# A helical minibinder against a frog FHA-domain protein

A phenylalanine stands out on one of the target's strands, forming a nonpolar patch with a methionine and nearby leucines on an otherwise heavily charged surface. The target is TRAF-interacting protein with FHA domain-containing protein A, from Anura, and the binder is an 81-residue miniprotein that lays two helices against it. All the complexes are computed models, so structures and binding outcomes alike are predicted rather than measured.

Target sequence: MASACGDNDVDTEQTLTCLHIKMYHPHQHDRRIFSLIDLCKRHEMKAEEMVFFGRDINICKFKLLQNRVSRLQFSLQFFKPLNSSATSFEIKNLSKKTKLYVDGWELNYLNKVDLPAKCMIRFGEFQMLLEIENGESEDKFAVYCELSQFSLVQEIGHPVMLSIPENGLLNNTSHLSLSMSQTPPPVEVDENDV

Starting binder: SSEEKEAALEEIEFILEAMAIQKEDIQEFMRKLAEKIGKGELSEEQAKDALRRLEKRYAGFQAKMEEKYERLFSLIRKLLQ

This is the structural model for those sequences.
């Protein structure tokens, strides 16, 4: 009698860790930037699988269509820390062209860090809020992506946002122009509006 | 066509680069684990657990490399046409 009943992968009786990613780009209204990502869908993956983000349509699981994105932009690796019951992800910057920021920590090419349970990552004009929903399984995990309608600073911006240490969350390239174009009160004369 | 062959060559190099990234990752895991075990920084139970995780990750790495080698051969065959 062949032992056809393998009793190993049959039931993942355990919940899966889910990495929630809320994404924003100032030009996302075109929708082409994120058009190759299946939004609002759980992508199940094996725990050992390294997940790539970038412009390459063949290797990257999550494809970002924008000229400034490298073919391999960053990777995520699921793991369980040796002295922790919680699972986590290691993020590694794979771009030689752009720096990757995790909350405020600057990652250059091949730099890496373990993600906290909730963090903001930024590169170029992209903003991604990552949130780890712990699960019990050590064999599989899931990723769930969605778009934010506003800059993530705007989305979480309540009065406390003013105490955030910089306006880098808005976008780093137009930081000064944003402050210039804020409206002026009637007091200043140089308002040529537009 | 010449454009299709140039694209295949660029793709071969890119796949080789991606493979190198994954290889360096698994080798670093092996090196760090071996160092901690050799220095006695892990209990026996911790070391066995870490080794099982490394073995599982290595099996996944092997499967991914096999997929990429198959794709590399396919691209190389296109260069002959």
């Amino acid at each position: 009698m062949a032992s056809a009943c393998g009793d190993n992968d049959v039931d993942t009786e355990q919940t899966l860790t889910c990495l929630h990613i809320k994404m924003y780009h100032p030009h996302q209204h075109d929708r082409r930037i994120f058009s190759l990502i299946d939004l609002c869908k759980r992508h199940e993956m094996k725990a050992e699988e390294m997940v790539f983000f970038g412009r390459d349509i063949n290797i990257c699981k999550f494809k970002l269509l924008q000229n400034r994105v490298s073919r391999l932009q960053f990777s995520l690796q699921f793991f369980k820390p040796l002295n922790s019951s919680a699972t986590s992800f290691e993020i590694k910057n794979l771009s030689k062209k752009t720096k990757l920021y995790v909350d405020g920590w600057e990652l250059n090419y091949l730099n890496k860090v373990d993600l906290p349970a909730k963090c903001m990552i930024r590169f170029g004009e992209f903003q991604m809020l990552l949130e780890i929903e712990n699960g019990e399984s050590e064999d599989k995990f899931a990723v769930y992506c969605e778009l934010s309608q506003f800059s993530l600073v705007q989305e979480i911006g309540h009065p406390v946002m003013l105490s955030i240490p910089e306006n880098g969350l808005l976008n780093n390239t137009s930081h000064l122009s944003l402050s210039m174009s804020q409206t002026p009160p009637p007091v200043e004369v140089d308002e040529n509006d537009v | 066509s010449s454009e299709e062959k140039e694209a295949a060559l660029e793709e071969i190099e890119f796949i080789l680069e991606a493979m190198a990234i994954q290889k360096e990752d698994i080798q670093e895991f092996m090196r760090k684990l071996a160092e901690k075990i050799g220095k006695g920084e892990l209990s026996e139970e911790q070391a066995k657990d870490a080794l099982r995780r490394l073995e599982k990750r290595y099996a996944g790495f092997q499967a991914k490399m096999e997929e990429k080698y198959e794709r590399l051969f396919s691209l190389i065959r296109k260069l002959l046409q």

The binder's first helix runs from the target's Asp56 and Arg71, across Phe52, Met50 and Leu94, to Lys112. The second faces the target's Glu48, Gln77, Lys80 and Asp139. Each design makes one substitution in the running best, initially the starting binder.

## The second helix and the target's charged face

With R53E, the modelled complex seems far more loosely bound. The binder's Arg53 rests against the target's Lys80 despite their shared positive charge, whereas glutamate finds no lasting partner. The loss spreads along the helix: binder Gln46 gives up its hydrogen bond to target Asn83, binder Arg57 leaves target Gln77, and binder Arg71 leaves target Asn58. Arginine's long side chain probably helps seat the whole helix, and it stays.

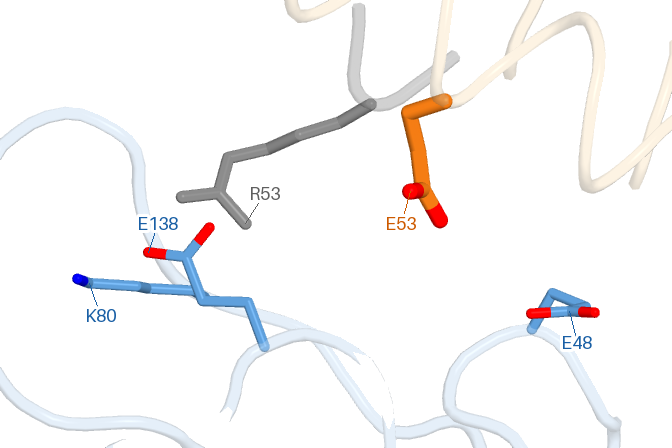
R53E beside target Glu48, Lys80 and Glu138, with the old side chain in gray, the new one in orange and target residues in blue. Throughout, dashed lines are the polar contacts of just the one model drawn; the description keeps to bonds found in a majority of the models.

G60H, compared with the running best, produces tighter predicted binding. Glycine only grazes the target's Glu48, while histidine lies against both Glu48 and Glu49 and hydrogen-bonds to the latter. Binder Lys36 also gains contact with target Leu82. A polar side chain seems to fill vacant space beside this acidic loop, and G60H is carried forward.

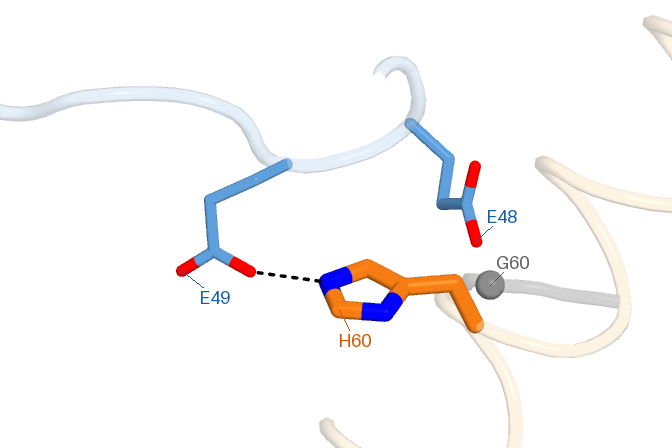
G60H with the target's Glu48 and Glu49.

## The middle of the first helix

The I21D design is predicted to be much looser than the running best. Isoleucine sits against the target's Leu94, whereas aspartate pairs with the target's Lys92. The binder shifts, its Gln22 and Asp25 coming off target Phe52 and Met50 respectively. Although Asp25 also pairs with Lys92, the new salt bridges apparently cannot pay for disrupting the nonpolar patch, so Ile21 stays.

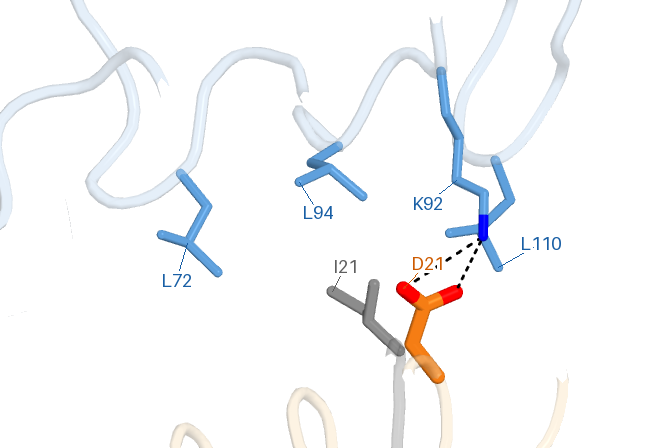
I21D among target Leu72, Lys92, Leu94 and Leu110.

With E28Y, the binder is expected to hold the target less firmly. Glutamate only brushes the target's Lys112 in this model, and tyrosine does little more with Lys112 and Glu90. Elsewhere, contacts appear, including binder Phe29 against target Gln77, while the salt bridge from binder Arg52 to target Glu138 disappears. This mixed exchange does not clearly explain the decline, and the tyrosine is dropped.

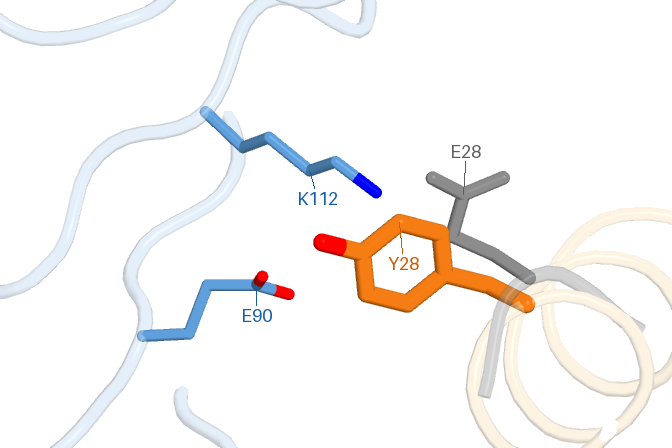
E28Y near the target's Glu90 and Lys112.

## Charged and polar contacts on both helices

Computed binding after R57P is far weaker. The binder's Arg57 spans target Glu48 and Gln77, but proline reaches only Glu48. The binder also moves, losing the contact of its Lys36 with target Leu82 and the bridge from its Arg52 to target Glu138. Proline lacks the backbone hydrogen-bond donor a helix needs, so distortion may compound the loss of reach.

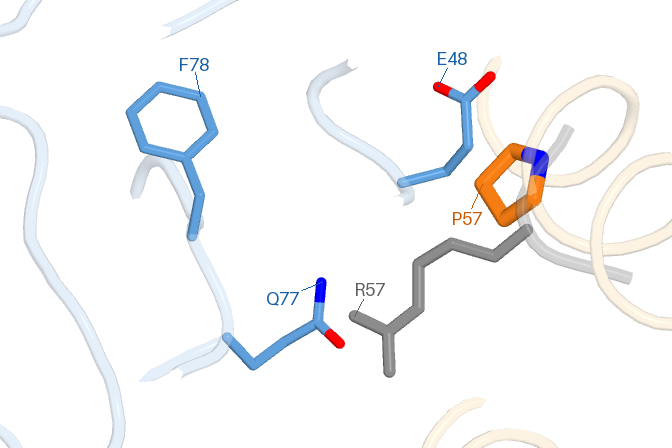
R57P with target Glu48, Gln77 and Phe78.

With E11Q present, the binder's hold is predicted to loosen sharply. Glu11 forms a salt bridge with the target's Arg71, though it also lies near the target's acidic Asp56. Glutamine, similar in size but neutral, merely skims these two and Asn58. Losing the charge pair is the likely cost in this background, and a new bridge from binder Lys56 to target Glu48 does not make up for it. Glu11 stays.

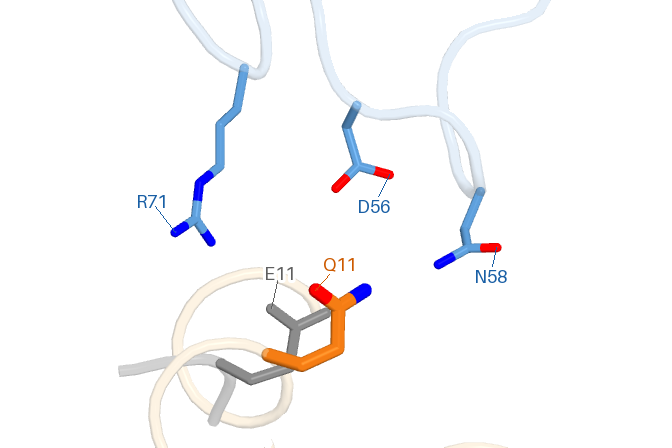
E11Q beside target Asp56, Asn58 and Arg71.

With K56N, the modelled complex seems about as tightly bound. Lysine's salt bridge to the target's Asp139 gives way to asparagine resting against the target's Glu48. The new contact may offset the old, or the bridge may be worth little, as is common at protein surfaces. The running best keeps lysine.

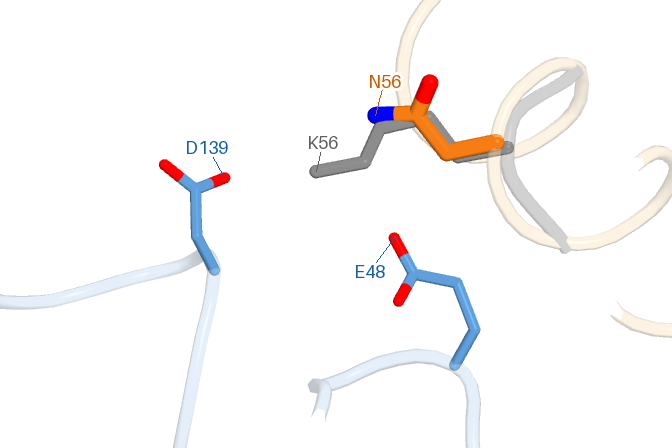
K56N with the target's Glu48 and Asp139.

H60N produces predicted binding roughly equivalent to the running best. Asparagine lets go of target Glu49 but stays against Glu48 and hydrogen-bonds to its backbone. This suggests that the advantage over glycine comes from a polar side chain reaching the loop, with no special need for a ring. His60 is retained.

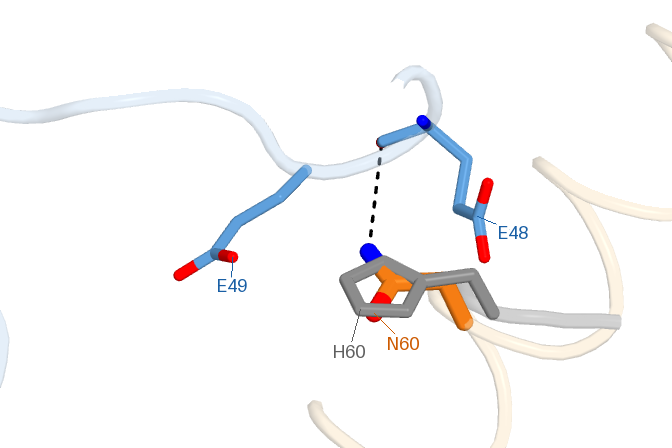
H60N beside target Glu48 and Glu49.

## The first helix along target Phe52 and Leu72

The Q22V design is computed to be on par with the running best. Valine leans on the target's Phe52 as glutamine does, and binder His60 loses its hydrogen bond to target Glu49 at no evident net cost. A small nonpolar side chain offers no advantage here and is not kept.

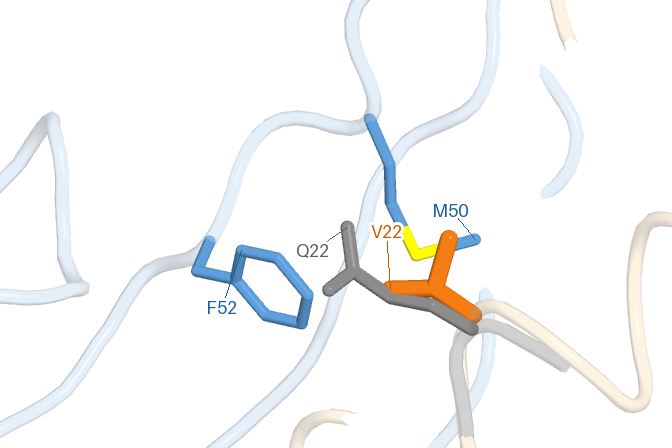
Q22V with the target's Met50 and Phe52.

With E24D, the binder is expected to hold the target about as firmly. Neither side chain makes a persistent contact with the target, so shortening the acid by one carbon plausibly goes unnoticed. Glu24 remains.

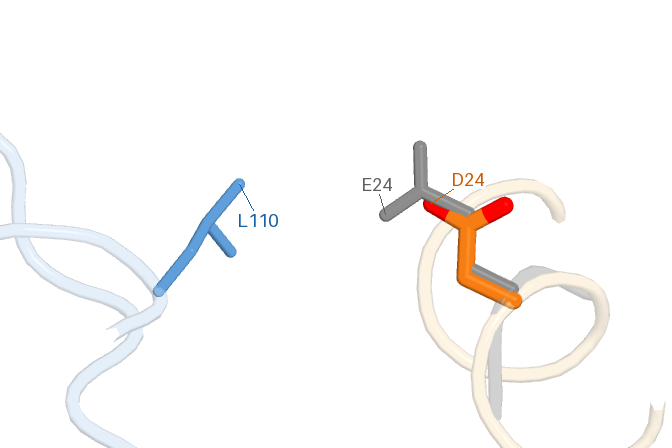
E24D shown with target Leu110.

Predicted binding after Q22M is essentially the same. Methionine also meets the target's Phe52, and binder Lys68 picks up contact with target Ile59. Glutamine, valine and methionine all reach the ring and fare alike, so the position seems undemanding about shape and polarity. Glutamine stays.

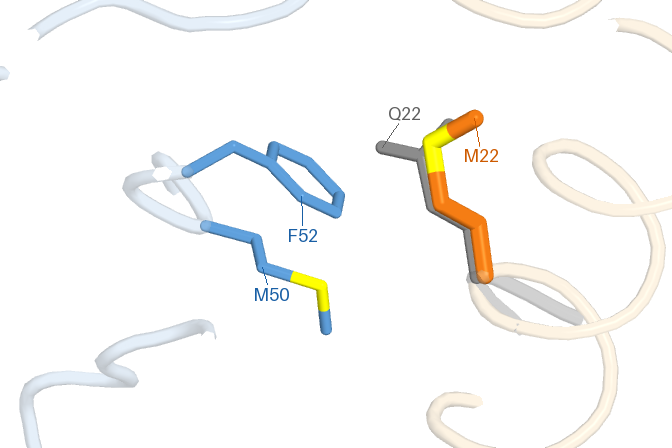
Q22M beside target Met50 and Phe52.

With E17R present, the binder's modelled grip holds steady. Glutamate makes a salt bridge to target Lys96 and a hydrogen bond to target Tyr109. Arginine instead bonds to the backbone of target Leu94 and brings its positive charge near Lys96, while binder Arg52 loses its bridge to target Glu138. That a charge reversal is tolerated suggests the glutamate's contacts are replaceable, but the running best is unchanged.

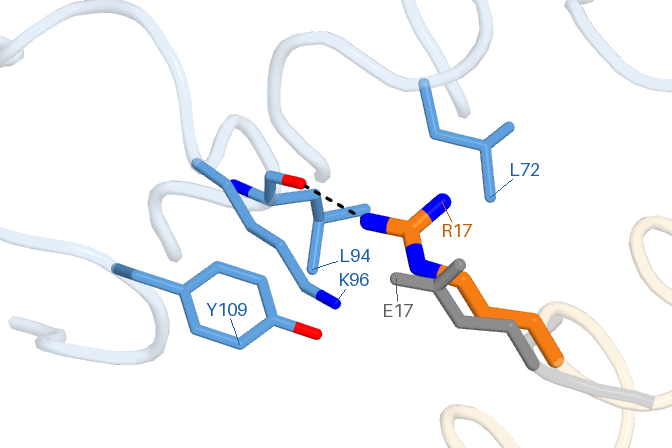
E17R among target Leu72, Leu94, Lys96 and Tyr109.

With F14V, the modelled complex seems more tightly bound. Valine touches the same target residues as phenylalanine: Asp56, Ile59, Arg71 and Leu72. The gains lie further along the helix, where binder Ala18 now meets target Ile59 and binder Ile21 reaches target Met50 and Phe52. The smaller side chain probably lets the helix settle onto the nonpolar patch.

Binder Glu17 loses its hydrogen bond to target Tyr109, and binder Glu11 leaves both its bridge to target Arg71 and its unfavorable neighbor, target Asp56. That bridge thus appears dispensable in the new arrangement. F14V joins G60H in the running best.

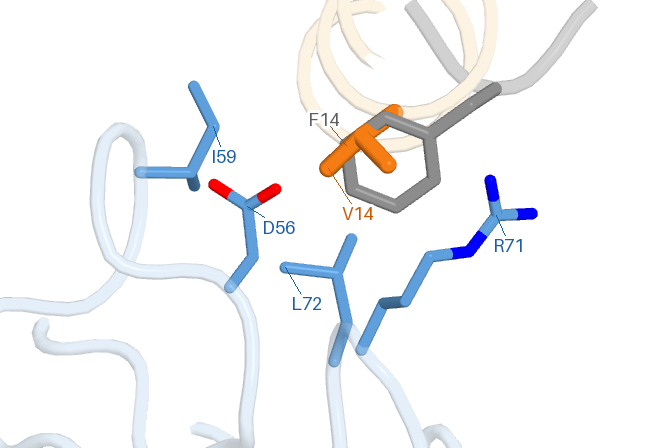
F14V with target Asp56, Ile59, Arg71 and Leu72.

## The flanks of the nonpolar patch

R57E, compared with the running best, produces looser predicted binding. Where arginine lies across target Glu48 and Gln77, glutamate scarcely reaches Glu48, and binder Arg53 comes away from target Lys80. Repulsion from Glu48 may contribute. Since proline also forfeits the Gln77 contact, arginine's reach looks like the common factor, and Arg57 stays.

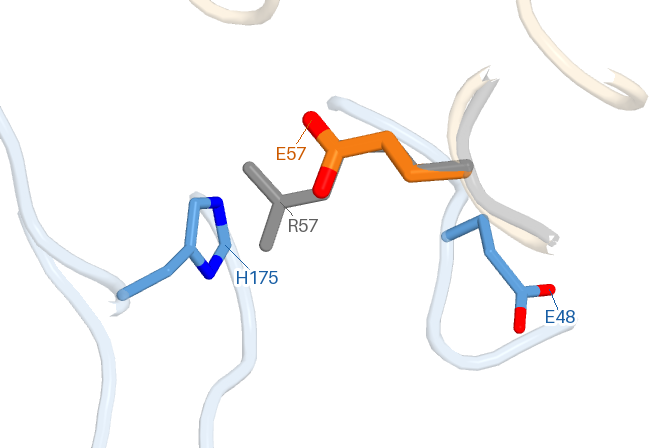
R57E with target Glu48 and His175, the old binder superimposed on the new pose.

The E28R design is predicted to be level with the running best. In this background, Glu28 forms a salt bridge with target Lys112. Arginine pairs with target Glu90 instead, while lying against Lys112 and near the target's Lys92, and binder Gln22 gains contact with target Met50. This mixed surface apparently offers a partner to either charge, which neutral tyrosine cannot exploit in the same way. Glu28 is retained.

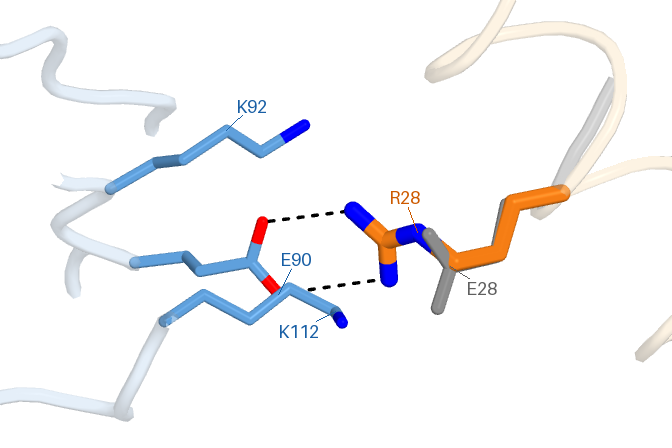
E28R among target Glu90, Lys92 and Lys112.

With E17L, the binder is expected to hold the target about as firmly. Glutamate now simply rests against target Leu72, and leucine does likewise. Together with the arginine result, this suggests that charge matters little at binder position 17, and the leucine is not carried forward.

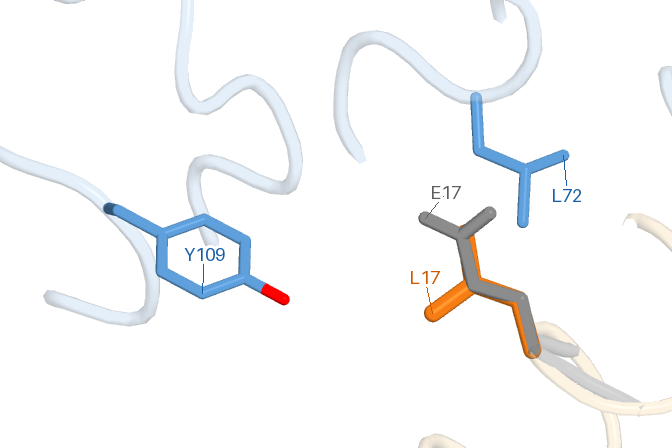
E17L with target Leu72 and Tyr109, the old binder superimposed on the new pose.

## The interface as a whole

The best design of the series is F14V+G60H. It is predicted to bind far better than the starting binder, and its interface is modelled with confidence.

Final binder: SSEEKEAALEEIEVILEAMAIQKEDIQEFMRKLAEKIGKGELSEEQAKDALRRLEKRYAHFQAKMEEKYERLFSLIRKLLQ

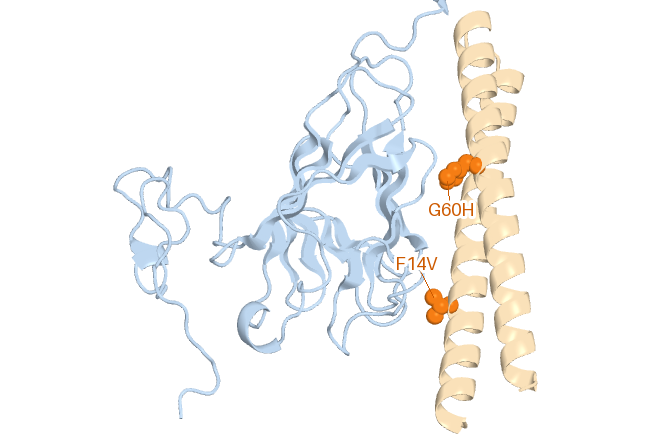
The final complex, with the target in pale blue, the binder in pale orange and the side chains of F14V+G60H as orange spheres.

On the binder's first helix, the predictions favor close nonpolar packing: a compact valine over phenylalanine at 14, beside target Ile59 and Leu72, and a hydrophobic Ile21 over target Met50, Phe52 and Leu94. They prefer glutamate to glutamine at binder position 11, although that comparison is made only with Phe14 present, and in the final model Glu11 hydrogen-bonds to target Asn58.

On the second helix, they favor long, positive side chains. In the final model, binder Arg53 bonds to the backbone of target Lys80 and pairs with target Glu138, while binder Arg57 spans target Glu48 and Gln77. Position 60 does better with histidine or asparagine reaching the target's acidic loop than with glycine.

Binder positions 17, 22, 24 and 56 tolerate the substitutions tried, and 28 accepts either charge. The predictions argue against acids at 21, 53 or 57, proline at 57 and tyrosine at 28.